The binder covers a surface of a DUF2000 domain-containing protein from Pseudomonadota made up of two helices, the C-terminal tail, and a neighbouring patch of loop and strand. All structures and binding outcomes here are computed predictions, and none comes from an experiment.

Target sequence: MSHRCVLIINPALPTGLIANTAAVLALGIGKLQPDINGPLITDSEGLLHQGITQLPLPILAADVERLHSLRQQAAELVPDLQVVDFCQEAQTARSYEQYSERLAQDGRHLTYHGLLLFGPKALVTSLSGNLPLLK

Starting minibinder, 63 residues: ELEFDEPLDEEEEDIVKALLIIQKSDPGLDVKKELKEIKENEKKQIKEIDEEYGGDGFLNKLA

Co-folded model of the target and the binder:
Amino acid sequence: MSHRCVLIINPALPTGLIANTAAVLALGIGKLQPDINGPLITDSEGLLHQGITQLPLPILAADVERLHSLRQQAAELVPDLQVVDFCQEAQTARSYEQYSERLAQDGRHLTYHGLLLFGPKALVTSLSGNLPLLK
Amino acid sequence: ELEFDEPLDEEEEDIVKALLIIQKSDPGLDVKKELKEIKENEKKQIKEIDEEYGGDGFLNKLA
Repeated sequence: MSHRCVLIINPALPTGLIANTAAVLALGIGKLQPDINGPLITDSEGLLHQGITQLPLPILAADVERLHSLRQQAAELVPDLQVVDFCQEAQTARSYEQYSERLAQDGRHLTYHGLLLFGPKALVTSLSGNLPLLK
Repeated sequence: ELEFDEPLDEEEEDIVKALLIIQKSDPGLDVKKELKEIKENEKKQIKEIDEEYGGDGFLNKLA
């Protein structure tokens, strides 16, 4: 079974925050699934190039309300599906500790900037297959 | 028990199983309609990637 990795990001965010959201999500999955990256490459001039993703990383669009429902639906497919999320409460927190405290206080009303889904194609597709590409 | 106009292939069966799991906590989900929309969107996205991202590089493929 082939695995897929997709990002789903709020298209209403400023360009810089969209880029940052993608970076945060990619770092999360990179730790969980380090084999997504290929090996170090030496080019013809002897320059070393660090490994990058071997998988496509399509970026899809969903608004805030849809991201919230998708996050709840994704939880039903864990642990076969891996989920990374990034929310406004994390982005605006003064520290990881404050972010942790916010989640402990109220996990039901998080405002997601984006999600990353990794897992068997059918599971990822069941959640993301109806979403448009981010433009 | 779901009935489909055509037999499902292995991938479609797996998608339906996942959708049925989701439906337990989201009873408004219409599994048949959702599968149809997923298949239609797949066709659209293949064309879109070809036109906008350029080429058939290994990082542009959805399949």

The binder's first helix lies against the target helices that carry Q73 to L77 and K121 to L127. Its second helix follows the target's tail, G129 to K135, and its closing loop reaches target R4, Q54 and P58. Each design is made from the running best, initially this starting sequence.

The first design is I22->H/L59->F. Binder I22, in the first helix, rests against target Q73, L77 and L127, while L59 in the closing loop only grazes target T53 to P56. If you make these edits, predicted binding goes down sharply. H22 keeps the same neighbours and adds hydrogen bonds to target E76 and S126, and F59 makes a backbone hydrogen bond with target L57. The new bonds may not repay the cost of placing a polar ring against leucines.

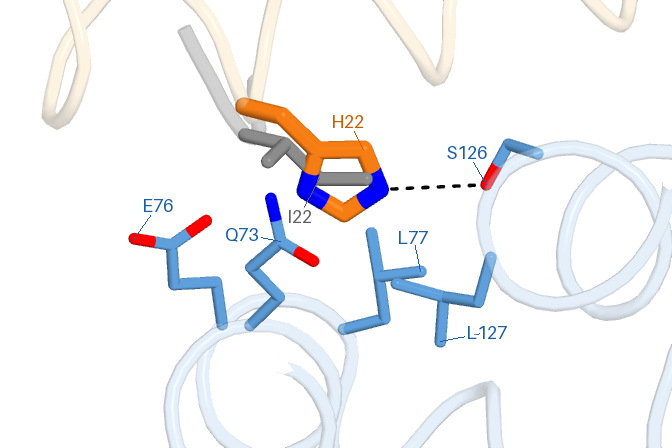
Binder I22->H beside target Q73, E76, L77, S126 and L127, with the old side chain gray, the new one orange and target residues blue. These views use one predicted model apiece and draw its polar contacts as dashes; the text follows the consensus of the predictions, so the two can differ.

A18->Q/S25->A changes first-helix residues that touch target L123 and E76, respectively. The prediction places it far below the running best. Q18 reaches target A122 as well as L123, but A25 and binder I21 both lose target E76. Glutamine may be too large for the space between the helices.

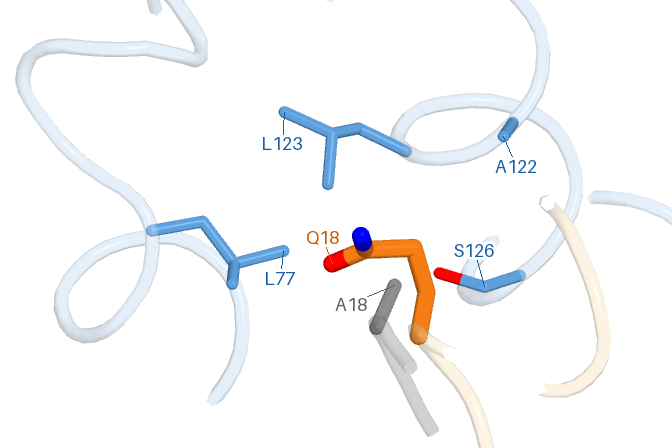
Binder A18->Q beside target L77, A122, L123 and S126.

In I15->E/L19->F, the original isoleucine lies across target A122, T125 and S126, and the leucine meets S126. This mutant looks like a step backward in the model. E15 hydrogen-bonds to target T125 but leaves S126, which F19 still touches. A likely cost is putting a charge where a hydrophobic side chain covered the target helix.

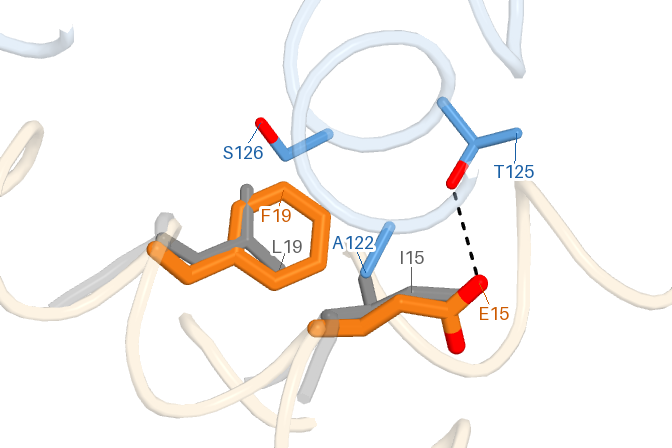
Binder I15->E/L19->F with target A122, T125 and S126.

I15->Y/F58->S replaces the same isoleucine, along with a loop phenylalanine that leans on target Q54. Against the running best, predicted binding shows a large disadvantage for the variant. The binder shifts, Y15 holds target A122 and T125 without S126, and S58 makes only glancing contacts. Binder A18 also leaves target L123, suggesting that the bulky tyrosine unseats the helix, though the missing loop ring could contribute.

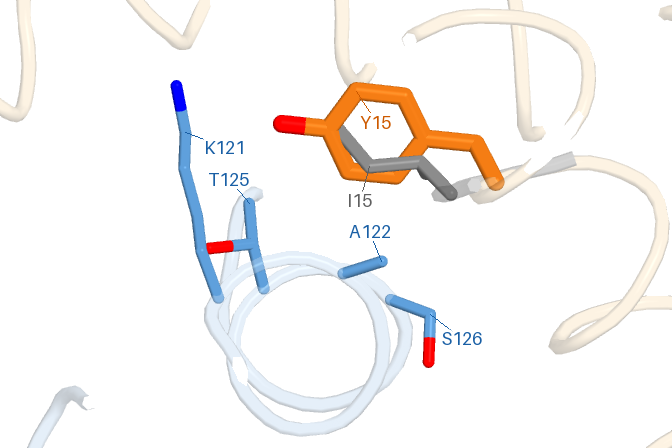
Binder I15->Y with target K121, A122, T125 and S126.

N41->S/E42->P falls in the second helix, where N41 hydrogen-bonds to the backbone of target G129 and L131, and E42 brushes target K121. As a variant of the running best, it is predicted to be a far weaker binder. The model cannot place it reliably, so its contacts are unknown. Serine is probably too short to replace the asparagine, and proline, lacking a backbone NH, may disrupt the helix.

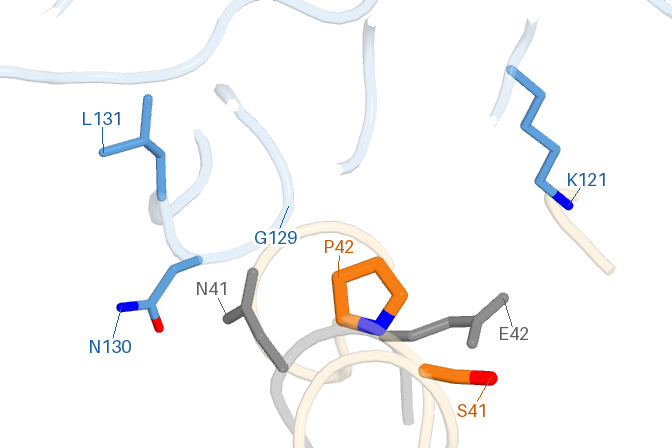
Binder N41->S/E42->P, laid onto the earlier design's pose, near target K121, G129, N130 and L131.

S25->K/E48->Q alters a serine touching target E76 and a glutamate that lies on target L133 and forms a salt bridge with K135. Make these edits, and predicted binding stays about where it is. K25 still meets target E76, and Q48 keeps L133 while losing K135. That salt bridge seems dispensable, unless the lysine offsets its loss. Neither edit is carried forward.

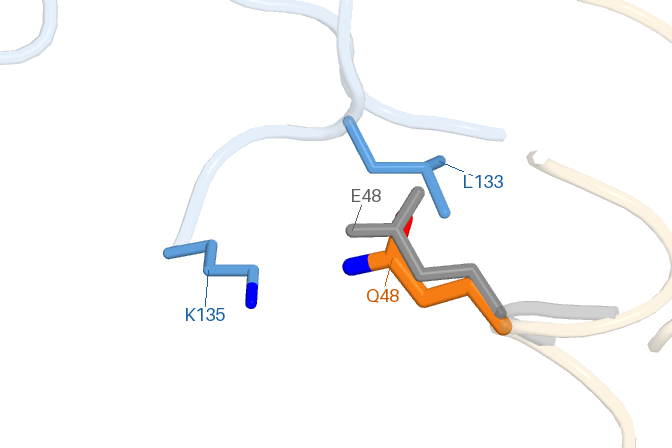
Binder E48->Q with target L133 and K135.

L19->S/F58->G trims the side chains that contact target S126 and Q54. Modelling puts it below the running best. Neither new residue keeps a steady contact, and the binder shifts: its K17 pairs with target D80, while its I15 comes off target A122 and T125. The larger hydrophobic side chains plausibly help hold the original pose.

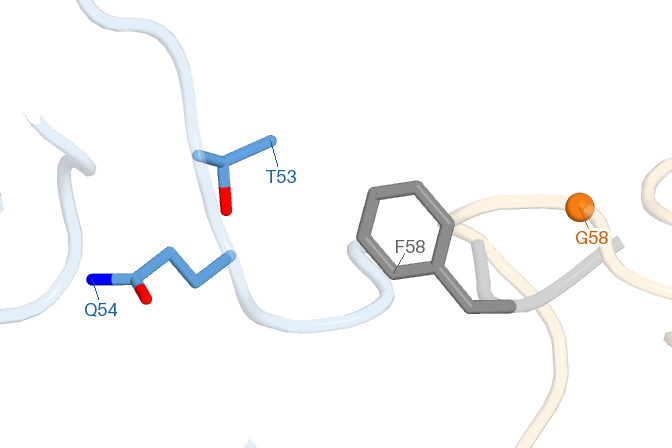
Binder F58->G with target T53 and Q54.

A18->P/E37->Y edits the alanine facing target L123 and a second-helix glutamate that skims target N130. The computed result looks like a setback. P18 touches target L77, L123 and S126, and Y37 settles on N130, but binder I21 loses target E76 and I22 loses L77. Proline may distort the first helix enough to loosen its neighbours.

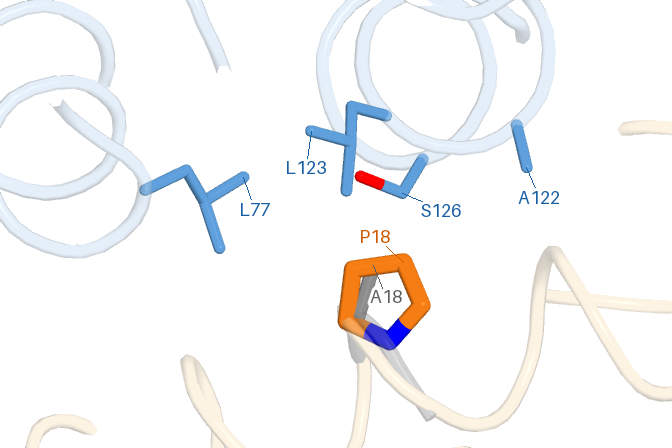
Binder A18->P among target L77, A122, L123 and S126.

A18->N/Y53->F again replaces the alanine on target L123, this time with an edit to a tyrosine at the fringe of target L133 and L134. In predicted binding, the advantage goes to the running best. N18 keeps target L123 and hydrogen-bonds to the backbone of A122, while F53 remains peripheral. The contacts do not explain the drop, although all the replacements at binder position 18 fit a preference for small, helix-friendly alanine.

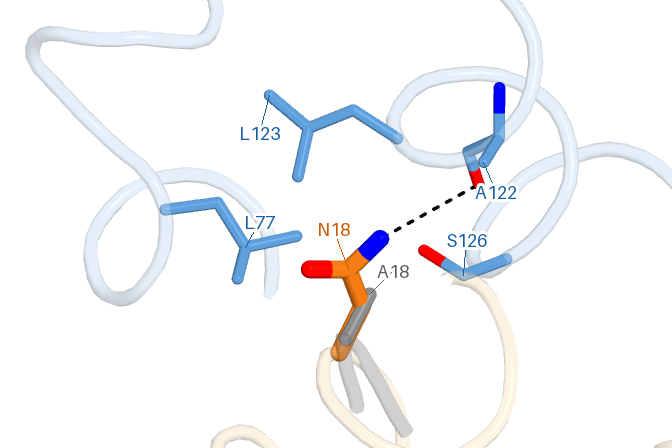
Binder A18->N among target L77, A122, L123 and S126.

E11->S/D26->Q removes two acids: E11 forms a salt bridge with target K121, and D26, just past the first helix, hydrogen-bonds to target Q73. The variant is expected to bind more weakly than the running best. Q26 preserves the bond to target Q73, whereas S11 has no lasting contact, so the lost charge pair is the likelier cause.

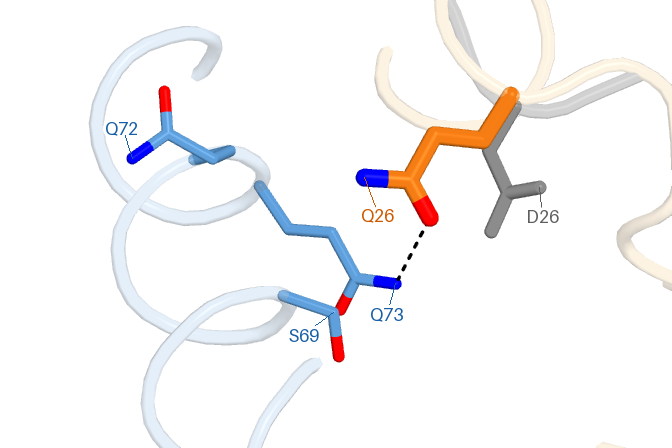
Binder D26->Q near target S69, Q72 and Q73.

S25->D/N41->M changes the serine beside target E76 and the asparagine bonded to the tail's backbone. With these edits, modelled binding goes down. M41 lies against target T125, G129 and N130, but its side chain cannot reproduce the amide's hydrogen bonds. D25 loses touch with target E76, perhaps because like charges repel.

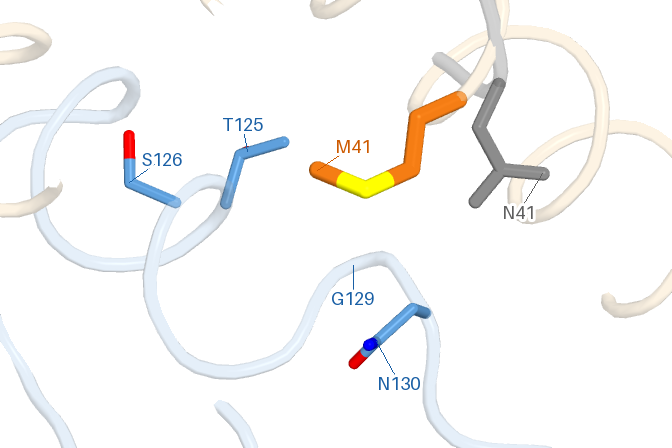
Binder N41->M, with the old binder laid onto the new pose, beside target T125, S126, G129 and N130.

E42->Y/L59->I involves residues in only light contact, with target K121 and target T53 to P56, respectively. The prediction ranks it beneath the running best. Y42 finds no steady partner, I59 just reaches target P56, and binder L62 loses its backbone hydrogen bond to target R4. Isoleucine branches close to the backbone and may reshape the closing loop.

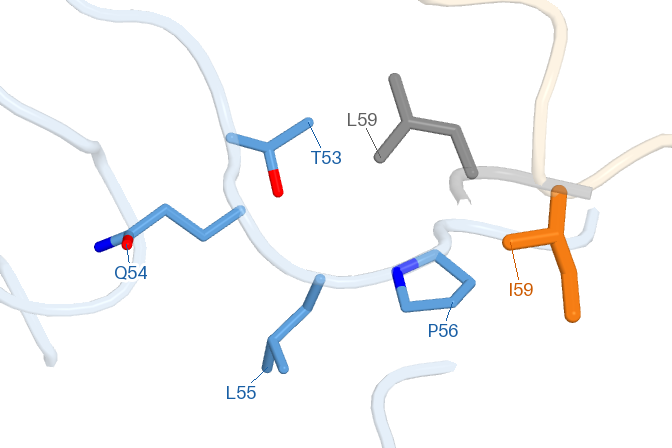
Binder L59->I with target T53, Q54, L55 and P56.

In E52->Q/A63->D, the second-helix glutamate starts in a salt bridge with target K135, and the terminal alanine hydrogen-bonds through its backbone to target R4. This mutant looks like an improvement in the model. Q52 lies against target L133 and K135, while D63 only grazes target R4 and K121. Binder Q45 and E48 gain hydrogen bonds to the backbone of target S128 and L133, respectively, although E48 gives up its salt bridge. A better fit along the tail may outweigh the lost charge pairs, but neither edit can be credited alone. Both enter the running best.

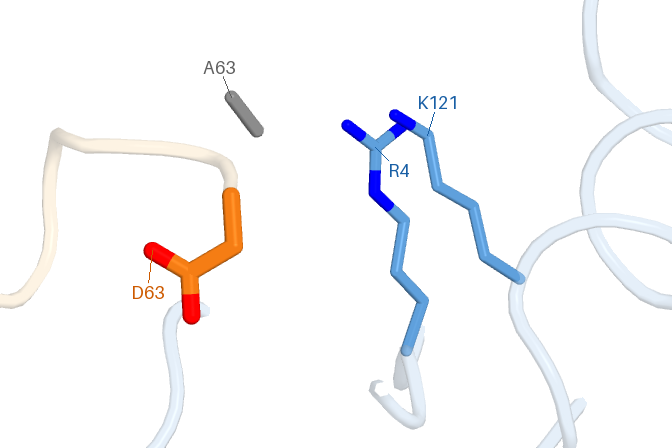
Binder A63->D with target R4 and K121.

N41->T/K61->A replaces the asparagine bonded to target G129 and L131 and a loop lysine that brushes target P56. Set against the new running best, the variant loses on predicted binding. T41 touches target G129 and N130 without the hydrogen bonds, and A61 stays marginal. As with serine and methionine, the missing amide is a likely reason.

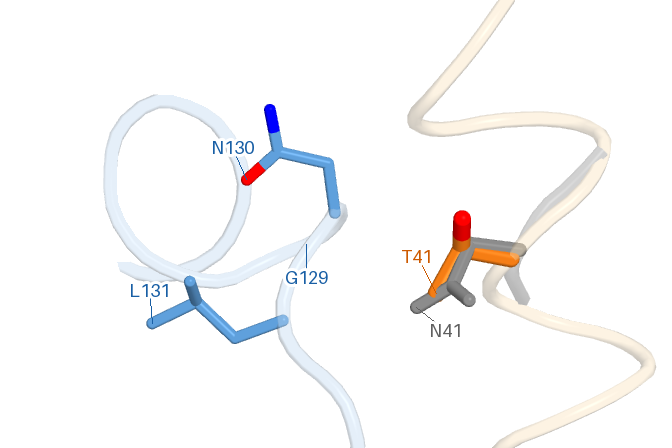
Binder N41->T beside target G129, N130 and L131.

L59->M/K61->F edits the closing loop, where L59 now rests on target T53 and L55, and K61 skims target P56. This variant is a weaker predicted binder. M59 trades target L55 for I52, and F61 gains no real contact. The recently added bonds from binder Q45 and E48 disappear, so the loop may influence how the second helix sits.

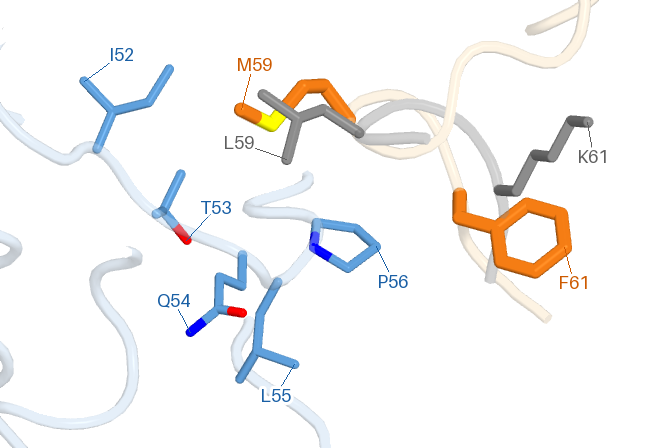
Binder L59->M/K61->F along target I52 to P56.

E34->T/I49->V lies in the second helix, where E34 hydrogen-bonds to target N130 and I49 contacts target P58 and L133. If you make these edits, predicted binding goes up. T34 hardly reaches the target, binder E37 takes over the bond to N130, and V49 keeps only L133. Binder A18 also gains target L77. The smaller side chains may let both helices settle better, though their separate effects are unknown. Both edits are carried forward.

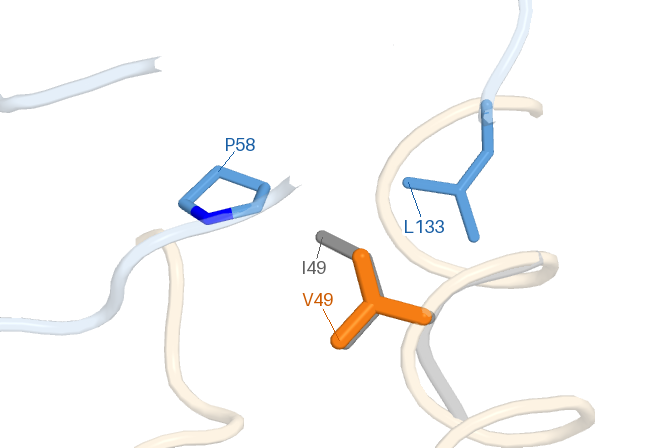
Binder I49->V with target P58 and L133.

I15->F/L19->H puts rings in place of the isoleucine on target A122, T125 and S126 and the leucine on S126. Modelling places it far below the running best. F15 keeps those neighbours and H19 adds a hydrogen bond to the backbone of target S126, but binder A18 loses target L77 and L123. The rings probably prop the first helix away from the surface.

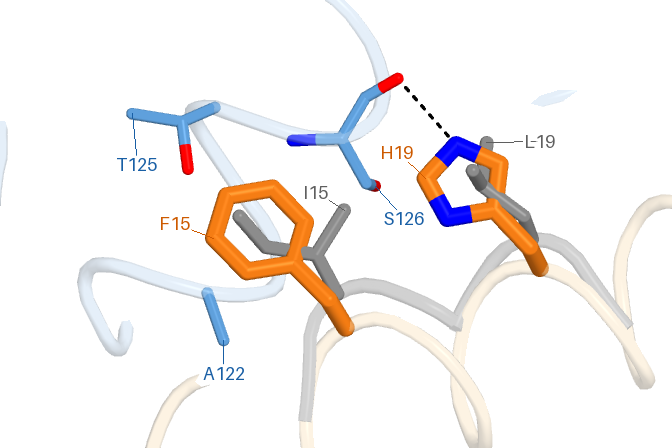
Binder I15->F/L19->H with target A122, T125 and S126.

I22->L/D26->N makes conservative changes to the isoleucine against target Q73, L77 and L127 and the aspartate bonded to Q73. In the prediction, it looks like a step backward. L22 keeps the same partners, N26 touches target Q73 without a hydrogen bond, and binder A18, I21 and S25 each lose some packing. Isoleucine's shape, aspartate's charge or both may matter here.

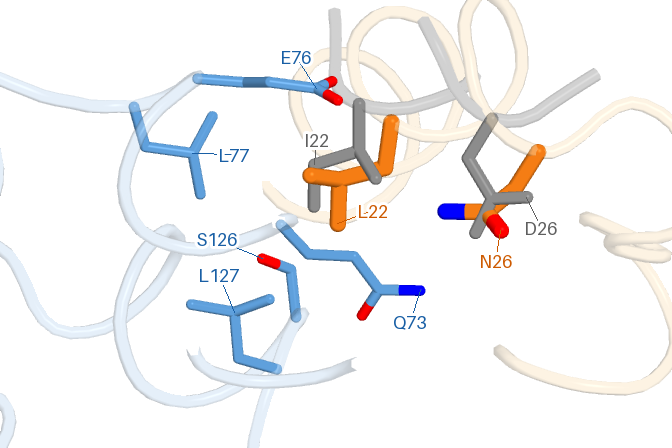
Binder I22->L/D26->N with target Q73, E76, L77, S126 and L127.

The best design overall is E34->T/I49->V/E52->Q/A63->D. It is predicted to bind far better than the start, and its interface is modelled with confidence.

Final sequence: ELEFDEPLDEEEEDIVKALLIIQKSDPGLDVKKTLKEIKENEKKQIKEVDEQYGGDGFLNKLD

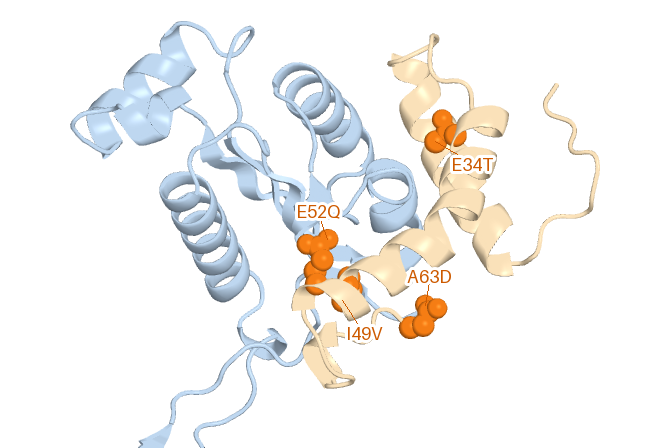
The whole final complex, with the target pale blue, the binder pale orange and the side chains that differ from the start as orange spheres.

Because the edits come in pairs, what this target wants at any single position is an inference. On the binder's first helix, the predictions favor an aliphatic face: I15 on target A122, T125 and S126, a small A18 against target L77 and L123, L19 on target S126, and I22 against target L77 and L127. Acids flank this face, with binder E11 pairing with target K121 and binder D26 bonding to target Q73.

Along the target's tail, the predictions favor polar side chains that hydrogen-bond to its backbone, above all binder N41, supported by Q45 and E48. Salt bridges to target K135 appear optional. The best design covers target L133 with V49, Q52 and Y53, has a short residue at binder position 34, and keeps hydrophobic F58, L59 and L62 against the target loop from T53 to P58.

The predictions disfavor rings at binder positions 15, 19 and 22, a charge at 15, larger residues at 18, proline within either helix, and loss of the asparagine at 41. They also argue against gaining a local contact at the cost of the packing around it.